Engineer: The target is a phage tail assembly protein from Flavobacteriales: MSYDLQALKAQHGNKLSELKFTTSEDQELTFVLKKPTRSVIEAIALLKSDSSKTSKASKIMLANCVVAGPMEELEDGEVYATVLEVVGKLFTKASFEVKKL
The starting nanobody is: QVQLQESGGGLVQAGGSLRLSCAASGGTISDYTMAWFRQAPGKAREFAAGISSSGGSTDYEDSVKGRFTISRDNAKNTMYLQMNSLKPEDTAVYYCAAIYSSSLGVRPPESFLDYWGKGTQVTVSS

Predicted complex (target, then binder):
């Protein structure tokens, strides 16, 4: 899959990541990702307080973090889980230290 | 919770025009990617047109490109589909749909759309 990186940066900003992976059936897929914004995180947090809305929270995460790629392939469970896992690991890792003064 | 309601469907002669509306209530659509899907008799529901939350980007199924125009007026909380040069093959129930996203491409998979209208019938006679 090819994409116009300059067009994507103009639309979504410069902090984009490329995910490439191969499925268990030897299909190579490429997605372009961005970190969720604060407003997206807030929307997801409201949904996560209701266990019946976990699937909706995941869809909103992907809908706001996947900026390019074969969106139809996300109907496949392996592809969906892989992309969701990468978004969760790649963009939510923060390091911190708390020191009481 | 956003609720969507289509209007503007009906019977029209081939070559004619219709304008569909999708009015939203219970929430604003300004942060929502929106789309029109259609379901012809005996067929699966399929994408017809999509529009970004700002209205700055659109996409169309090839069979309607050049004849249909999707638009939105976020101040009126409404999305539109202008359908010109209608053909009998455009006969279908038309659904509006939405997902909370300002980043999603304008051809979202059907399964990603969380909110759906009840549909409006468009019938194009020859």
């Amino acid at each position: 899959m090819s994409y116009d990186l300059q067009a994507l940066k103009a639309q979504h900003g410069n902090k984009l990541s490329e995910l490439k992976f191969t499925t268990s059936e030897d299909q190579e897929l490429t997605f372009v990702l961005k970190k969720p914004t604060r407003s997206v995180i807030e929307a997801i947090a409201l949904l996560k307080s209701d266990s019946s809305k976990t699937s909706k929270a995941s869809k909103i995460m992907l809908a706001n973090c996947v900026v390019a790629g074969p969106m139809e392939e996300l109907e496949d469970g392996e592809v969906y889980a892989t992309v969701l896992e990468v978004v969760g690991k790649l963009f939510t890792k923060a390091s911190f230290e708390v020191k009481k003064l | 919770q956003v609720q969507l309601q289509e209007s503007g469907g009906g019977l029209v002669q081939a070559g004619g025009s219709l304008r569909l509306s999708c009015a939203a209530s219970g929430g604003t659509i300004s942060d929502y990617t929106m789309a029109w899907f259609r379901q012809a008799p005996g067929k699966a529901r399929e994408f017809a047109a999509g529009i970004s939350s700002s209205g700055g980007s659109t996409d169309y199924e090839d069979s309607v490109k050049g004849r249909f125009t999707i638009s939105r007026d976020n101040a009126k909380n409404t999305m539109y589909l202008q359908m010109n040069s209608l053909k009998p093959e455009d006969t279908a129930v038309y659904y509006c749909a939405a997902i909370y996203s300002s980043s999603l491409g304008v051809r979202p998979p059907e399964s990603f759309l969380d909110y759906w209208g009840k549909g409006t019938q468009v019938t194009v006679s020859s």

Analyst: Every structure and binding effect here is a computational prediction, not a measurement.

Engineer: What happens with Leu104→Ile and Phe112→Lys in the binder's CDR3, numbered sequentially?

Analyst: Predicted affinity is lower. Leu104 rests against target Ala63 and Met71, and Phe112 against target Lys59, Leu62, Ala63 and Leu74. The variant has no reliable pose. A positive charge may suit that largely greasy patch poorly, but the substitutions cannot be separated.

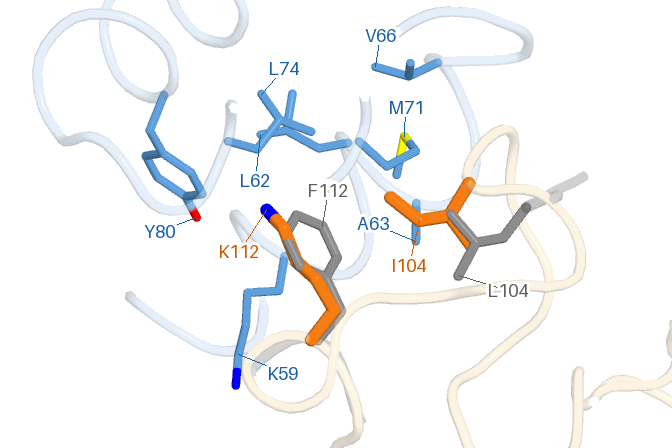
Phe112→Lys and Leu104→Ile laid onto the earlier pose near target Lys59, Ala63 and Met71, with old side chains gray, new ones orange and target residues blue. Dashes in these pictures mark polar contacts in a single prediction; the text goes by what most predictions agree on, which may be fewer bonds.

Engineer: And Ser101→Lys with Asp114→Thr?

Analyst: They are predicted to be harmful. Ser101 hydrogen-bonds to target Asn64 and the Ala63 backbone, while Asp114 forms a salt bridge with target Lys59. Placement becomes uncertain, perhaps because the variant adds a positive charge and removes a negative one near the target's lysines.

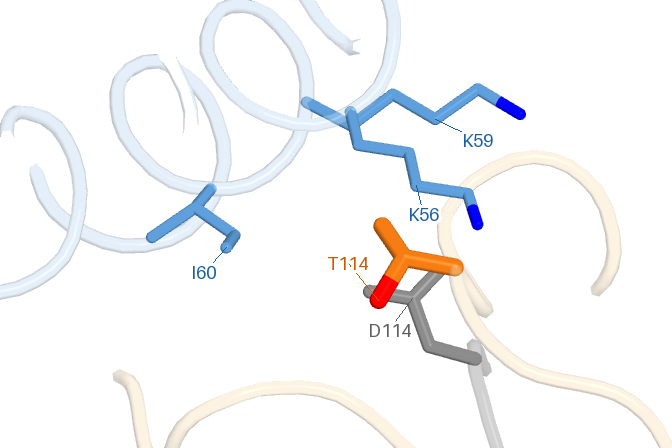
Asp114→Thr beside target Lys56, Lys59 and Ile60.

Engineer: How do Tyr100→Phe, Phe112→Pro and Tyr115→Ala fare?

Analyst: This is expected to be a weaker binder, with no dependable pose. Tyr100 lies against target Ala43 and Ile60, and Tyr115 touches and hydrogen-bonds to target Lys56. Removing the rings at 112 and 115 plausibly costs packing surface.

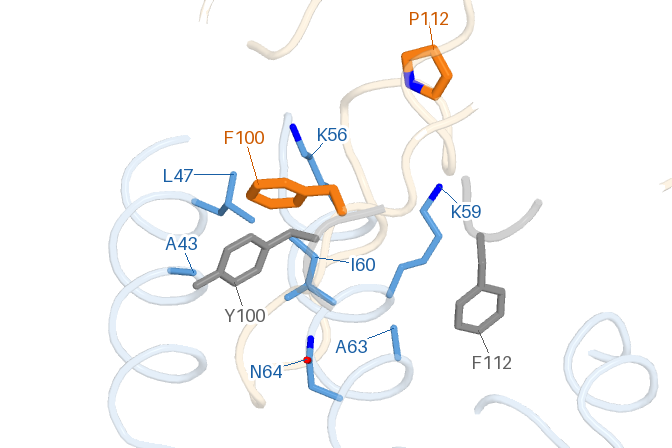
Phe112→Pro and Tyr100→Phe laid onto the earlier pose near target Ala43, Lys59 and Ile60.

Engineer: What about Ser102→Thr and Val106→Pro?

Analyst: They are predicted to stabilize the complex, so this becomes the working design. Thr102 keeps serine's backbone hydrogen bond to target Asn64, and neither residue at 106 steadily touches the target. The contacts don't explain the gain, though proline might stiffen the loop.

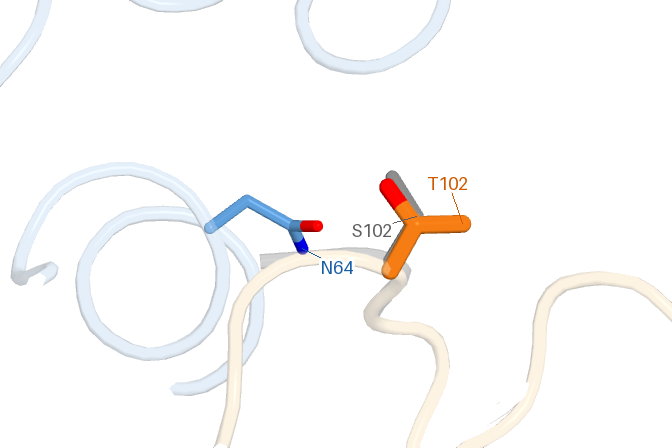
Ser102→Thr beside target Asn64.

Engineer: Suppose we add Tyr100→Arg and Ser103→Arg?

Analyst: Predicted affinity is much lower. In the working design, Ser103 hydrogen-bonds to target Lys34 and the Asn64 backbone. Arginine there could be crowded or repelled by that lysine, and Tyr100's packing ring goes too. No clear pose emerges.

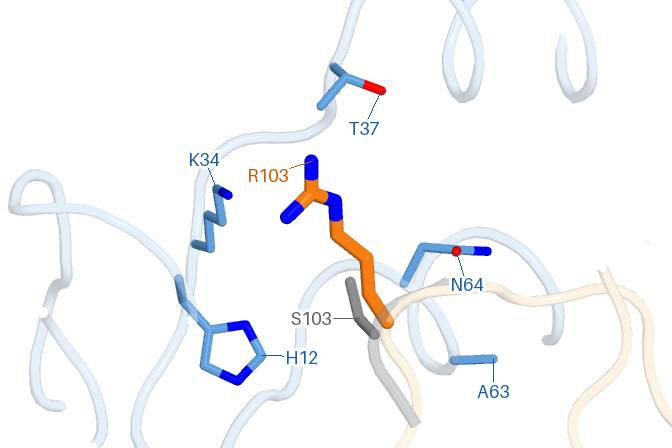
Ser103→Arg near target Lys34, Ala63 and Asn64.

Engineer: And Tyr100→Asp, Thr102→Ser and Leu104→Pro?

Analyst: They are predicted to destabilize the complex greatly, and the pose is uncertain. Aspartate puts a charge where Tyr100 meets nonpolar target Ala43 and Ile60. Proline could distort the loop where Leu104 meets target Ala63 and Met71.

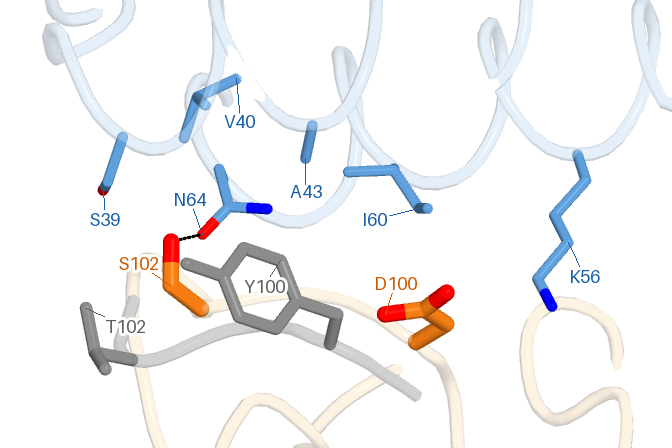
Tyr100→Asp and Thr102→Ser near target Ala43, Ile60 and Asn64.

Engineer: What do Tyr100→Gly, Leu104→Ala and Gly105→Asn do?

Analyst: Predicted affinity is higher, and all three carry forward. The pose shifts, and Gly100 gives up tyrosine's contacts. Ala104 sits against target Asn64 and Val67, bonding backbone to backbone with Ala63. Where Gly105 had no steady contact, Asn105 hydrogen-bonds to the target's Val67 backbone and packs against Val67 and Met71.

Elsewhere, binder Ser57 gains a hydrogen bond to target Gln11, and Thr102 another to target Asn64. Ser103 loses its bond to target Lys34 and replaces Ser101 against target Ala63. Smaller residues at 100 and 104 may let the loop resettle, but no substitution earns the credit alone.

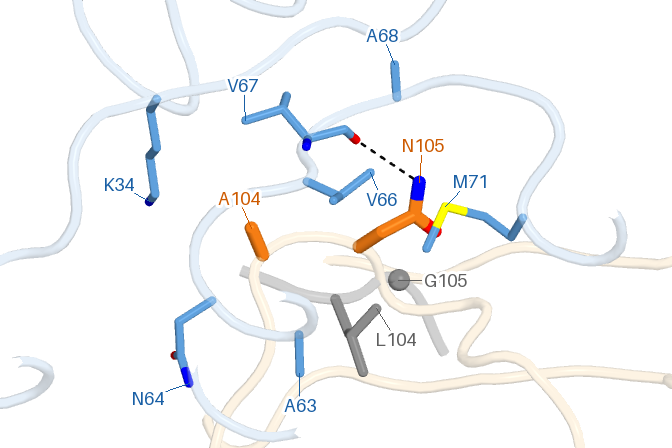
Leu104→Ala and Gly105→Asn near target Ala63, Asn64, Val67 and Met71.

Engineer: How about Ala104→Phe, Arg107→Trp and Phe112→Trp?

Analyst: That is expected to be a far weaker binder. Arg107 only grazes target Met71, but Ala104 lies close to the target's backbone, and Phe112 now nestles among target Lys59, Leu62, Ala63 and Tyr80. The added bulk may not fit, as no convincing pose remains.

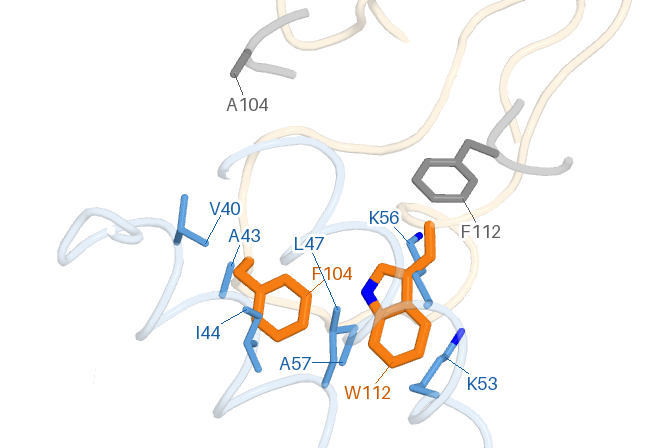
Phe112→Trp and Ala104→Phe laid onto the earlier pose, with target Ala43, Leu47 and Lys56.

Engineer: And Arg107→Trp with Phe112→Gln?

Analyst: These are predicted to be very harmful, leaving the placement unresolved. Polar glutamine probably replaces the ring poorly against target Leu62 and Tyr80, although Trp107, shared with the previous variant, could also be responsible.

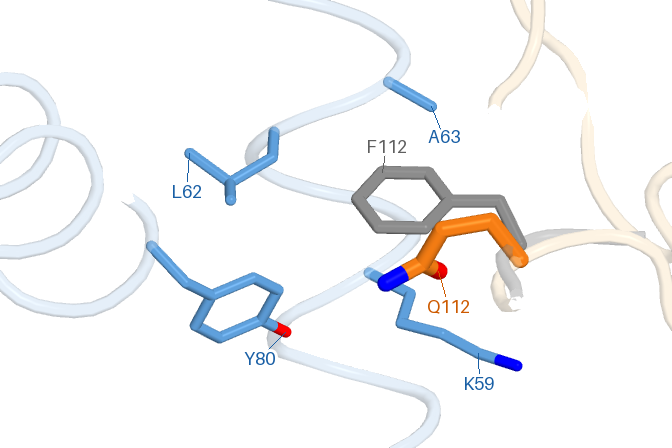
Phe112→Gln laid onto the earlier pose near target Lys59, Leu62 and Tyr80.

Engineer: What comes of Ser103→Pro and Ala104→Leu?

Analyst: Predicted affinity falls sharply, with no reliable pose. Both original residues meet target Ala63, and proline may bend the backbone that bonds to it. Leucine was accommodated at 104 earlier, but may not suit the shifted loop.

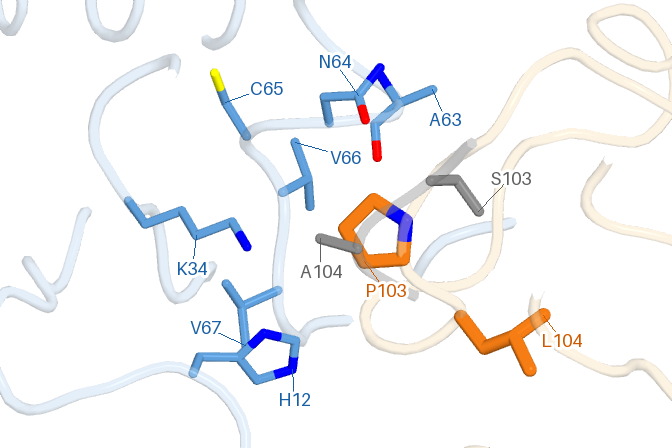
Ala104→Leu and Ser103→Pro laid onto the earlier pose near target Ala63, Asn64 and Val67.

Engineer: And Ser103→Tyr with Asp114→Glu?

Analyst: The pair is predicted to destabilize the complex severely, and docking becomes uncertain. Tyrosine may be too large where Ser103 touches target Ala63. Glutamate keeps the charge, though its extra length could alter the salt bridge to target Lys59.

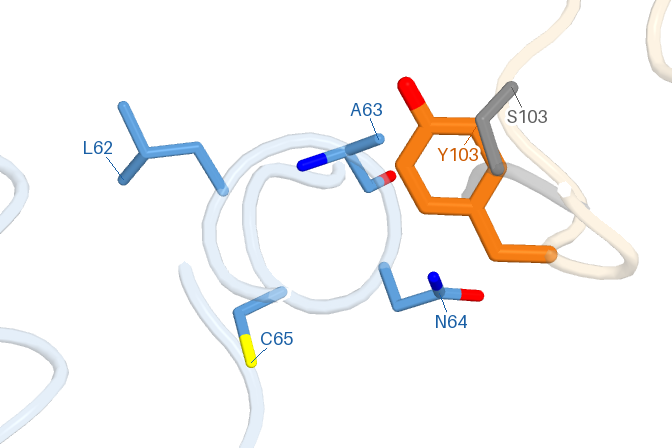
Ser103→Tyr laid onto the earlier pose near target Leu62, Ala63 and Asn64.

Engineer: What about Thr102→His and Ala104→Ile?

Analyst: Predicted affinity is far lower. His102 keeps the backbone bond to target Asn64 but loses threonine's side-chain bond. Ile104 still bonds to target Ala63 and touches Asn64, but packs against Lys34 instead of Val67. Binder Ser103 gains a bond to the Ala63 backbone, while Asn105 loses its bond to target Val67. This suggests that bulk here pushes the neighboring loop out of position.

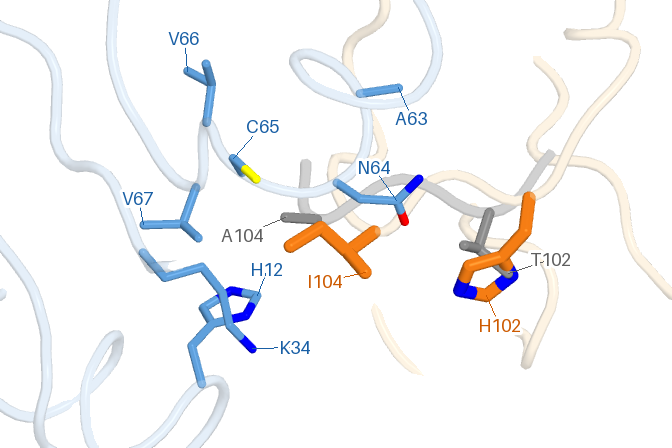
Ala104→Ile and Thr102→His near target Lys34, Asn64 and Val67.

Engineer: How do Thr102→Ile and Ser103→Arg compare with the working design?

Analyst: They are expected to give a much weaker binder, without a clear pose. Isoleucine lacks the hydroxyl that bonds to target Asn64, and arginine may crowd target Ala63.

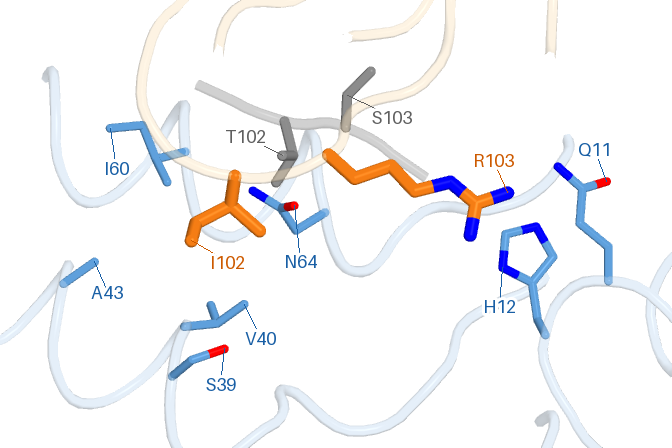
Thr102→Ile and Ser103→Arg near target His12, Ile60 and Asn64.

Engineer: And Ser101→Trp with Asn105→Leu?

Analyst: Predicted affinity drops steeply, and no pose is dependable. Tryptophan needs far more room than Ser101 takes beside target Ile60. Leucine resembles asparagine in size, but its side chain cannot hydrogen-bond to the target's Val67 backbone.

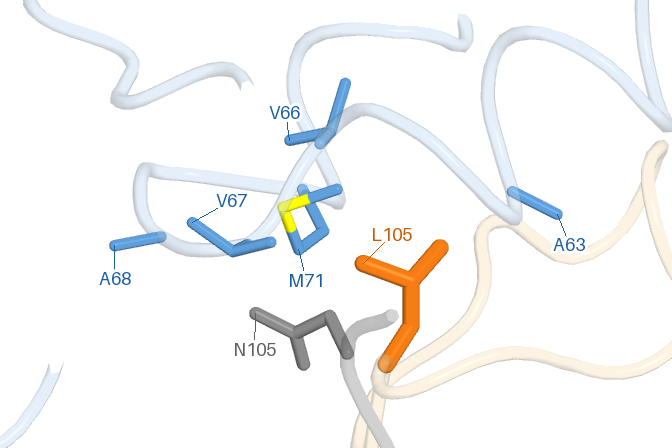
Asn105→Leu near target Val67 and Met71.

Engineer: What happens with Thr102→Ser and Pro108→Val?

Analyst: They are predicted to be helpful, giving a new working design. Ser102 retains only the backbone bond to target Asn64, and position 108 has no steady target contact before or after. Binder Arg107 now packs against target Met71, while Phe112 loses touch with target Ala63. Replacing proline may let the loop adjust, but the contacts don't settle the cause.

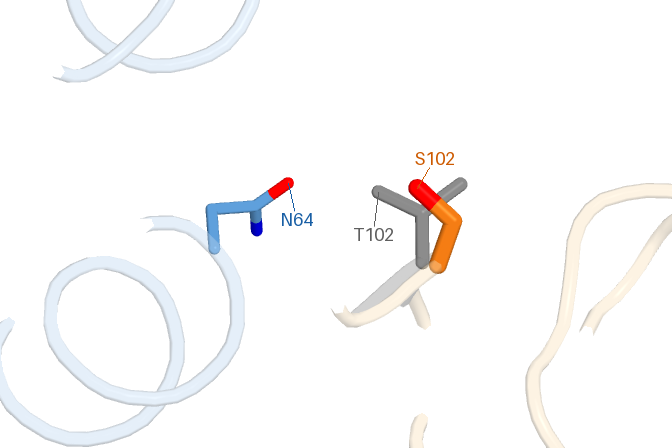
Thr102→Ser beside target Asn64.

Engineer: What about Asn105→Tyr, Glu110→Asn and Phe112→Tyr?

Analyst: They are predicted to destabilize the complex greatly, leaving no trustworthy pose. Tyr105 removes the amide by target Val67, and Tyr112 adds a hydroxyl to the ring that meets target Leu62 and Tyr80. Glu110 bonds to target Glu75 through backbone, so its replacement is harder to interpret.

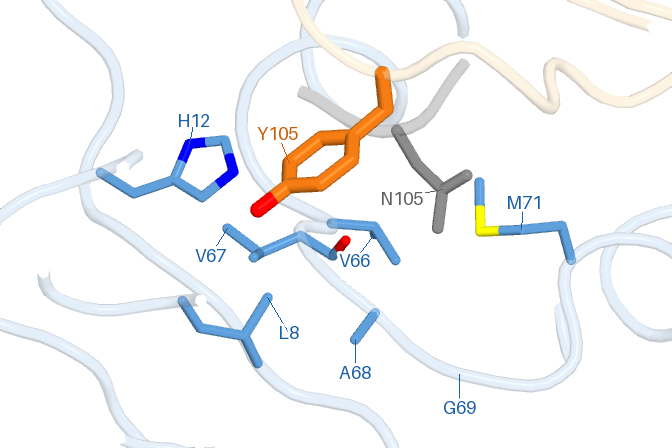
Asn105→Tyr laid onto the earlier pose near target Val67, Gly69 and Met71.

Engineer: And Ile99→Lys, Ser101→Asn and Asn105→Tyr?

Analyst: This is expected to be a far weaker binder, again with uncertain placement. Ile99 just brushes target Ala63, and Ser101 only skims target Ile60 and Asn64. Losing Asn105's contacts with target Val67 and Met71 is a plausible cause, though not an isolated one.

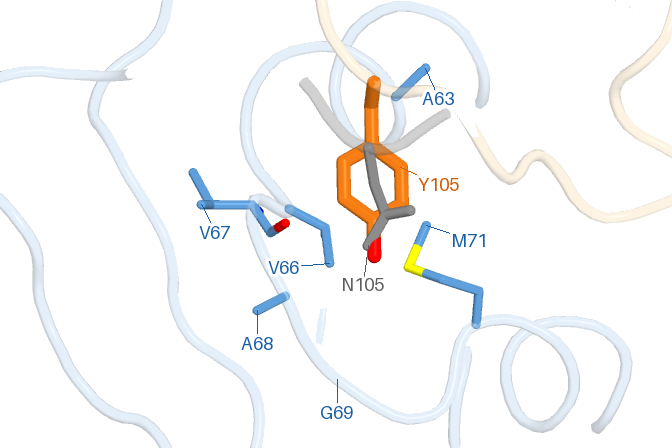
Asn105→Tyr laid onto the earlier pose near target Ala63, Val67 and Met71.

Engineer: Which design is best overall?

Analyst: The one with Tyr100→Gly, Leu104→Ala, Gly105→Asn, Val106→Pro and Pro108→Val, and position 102 back at serine. Its interface is confidently modelled, and its predicted affinity is far higher than the starting design's: QVQLQESGGGLVQAGGSLRLSCAASGGTISDYTMAWFRQAPGKAREFAAGISSSGGSTDYEDSVKGRFTISRDNAKNTMYLQMNSLKPEDTAVYYCAAIGSSSANPRVPESFLDYWGKGTQVTVSS

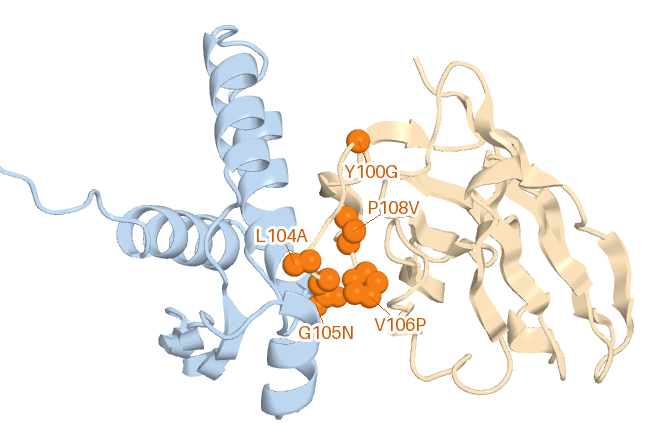
The final complex, target pale blue and binder pale orange, with side chains that differ from the start as orange spheres.

Engineer: So what does this target want from a binder?

Analyst: The predictions favor a CDR3 with small residues at 102 to 104, hugging target Ala63 and Asn64 and bonding through its backbone. They favor Asn105's amide by the target's Val67 backbone, and Phe112's ring against target Lys59, Leu62 and Tyr80. Binder Pro109 packs against target Met71, Leu74 and Glu75, while Glu110 and Ser111 hydrogen-bond to that glutamate. Opposite charges pair binder Arg107 with target Glu72 and binder Asp114 with target Lys56, though binder framework Glu61 remains near the like-charged Glu72.

The predictions argue against bulk at 101 to 104 in this pose, proline at 103 or 104, charge at 100, and replacing Asn105 or Phe112. Since substitutions always came in groups, these preferences are inferences.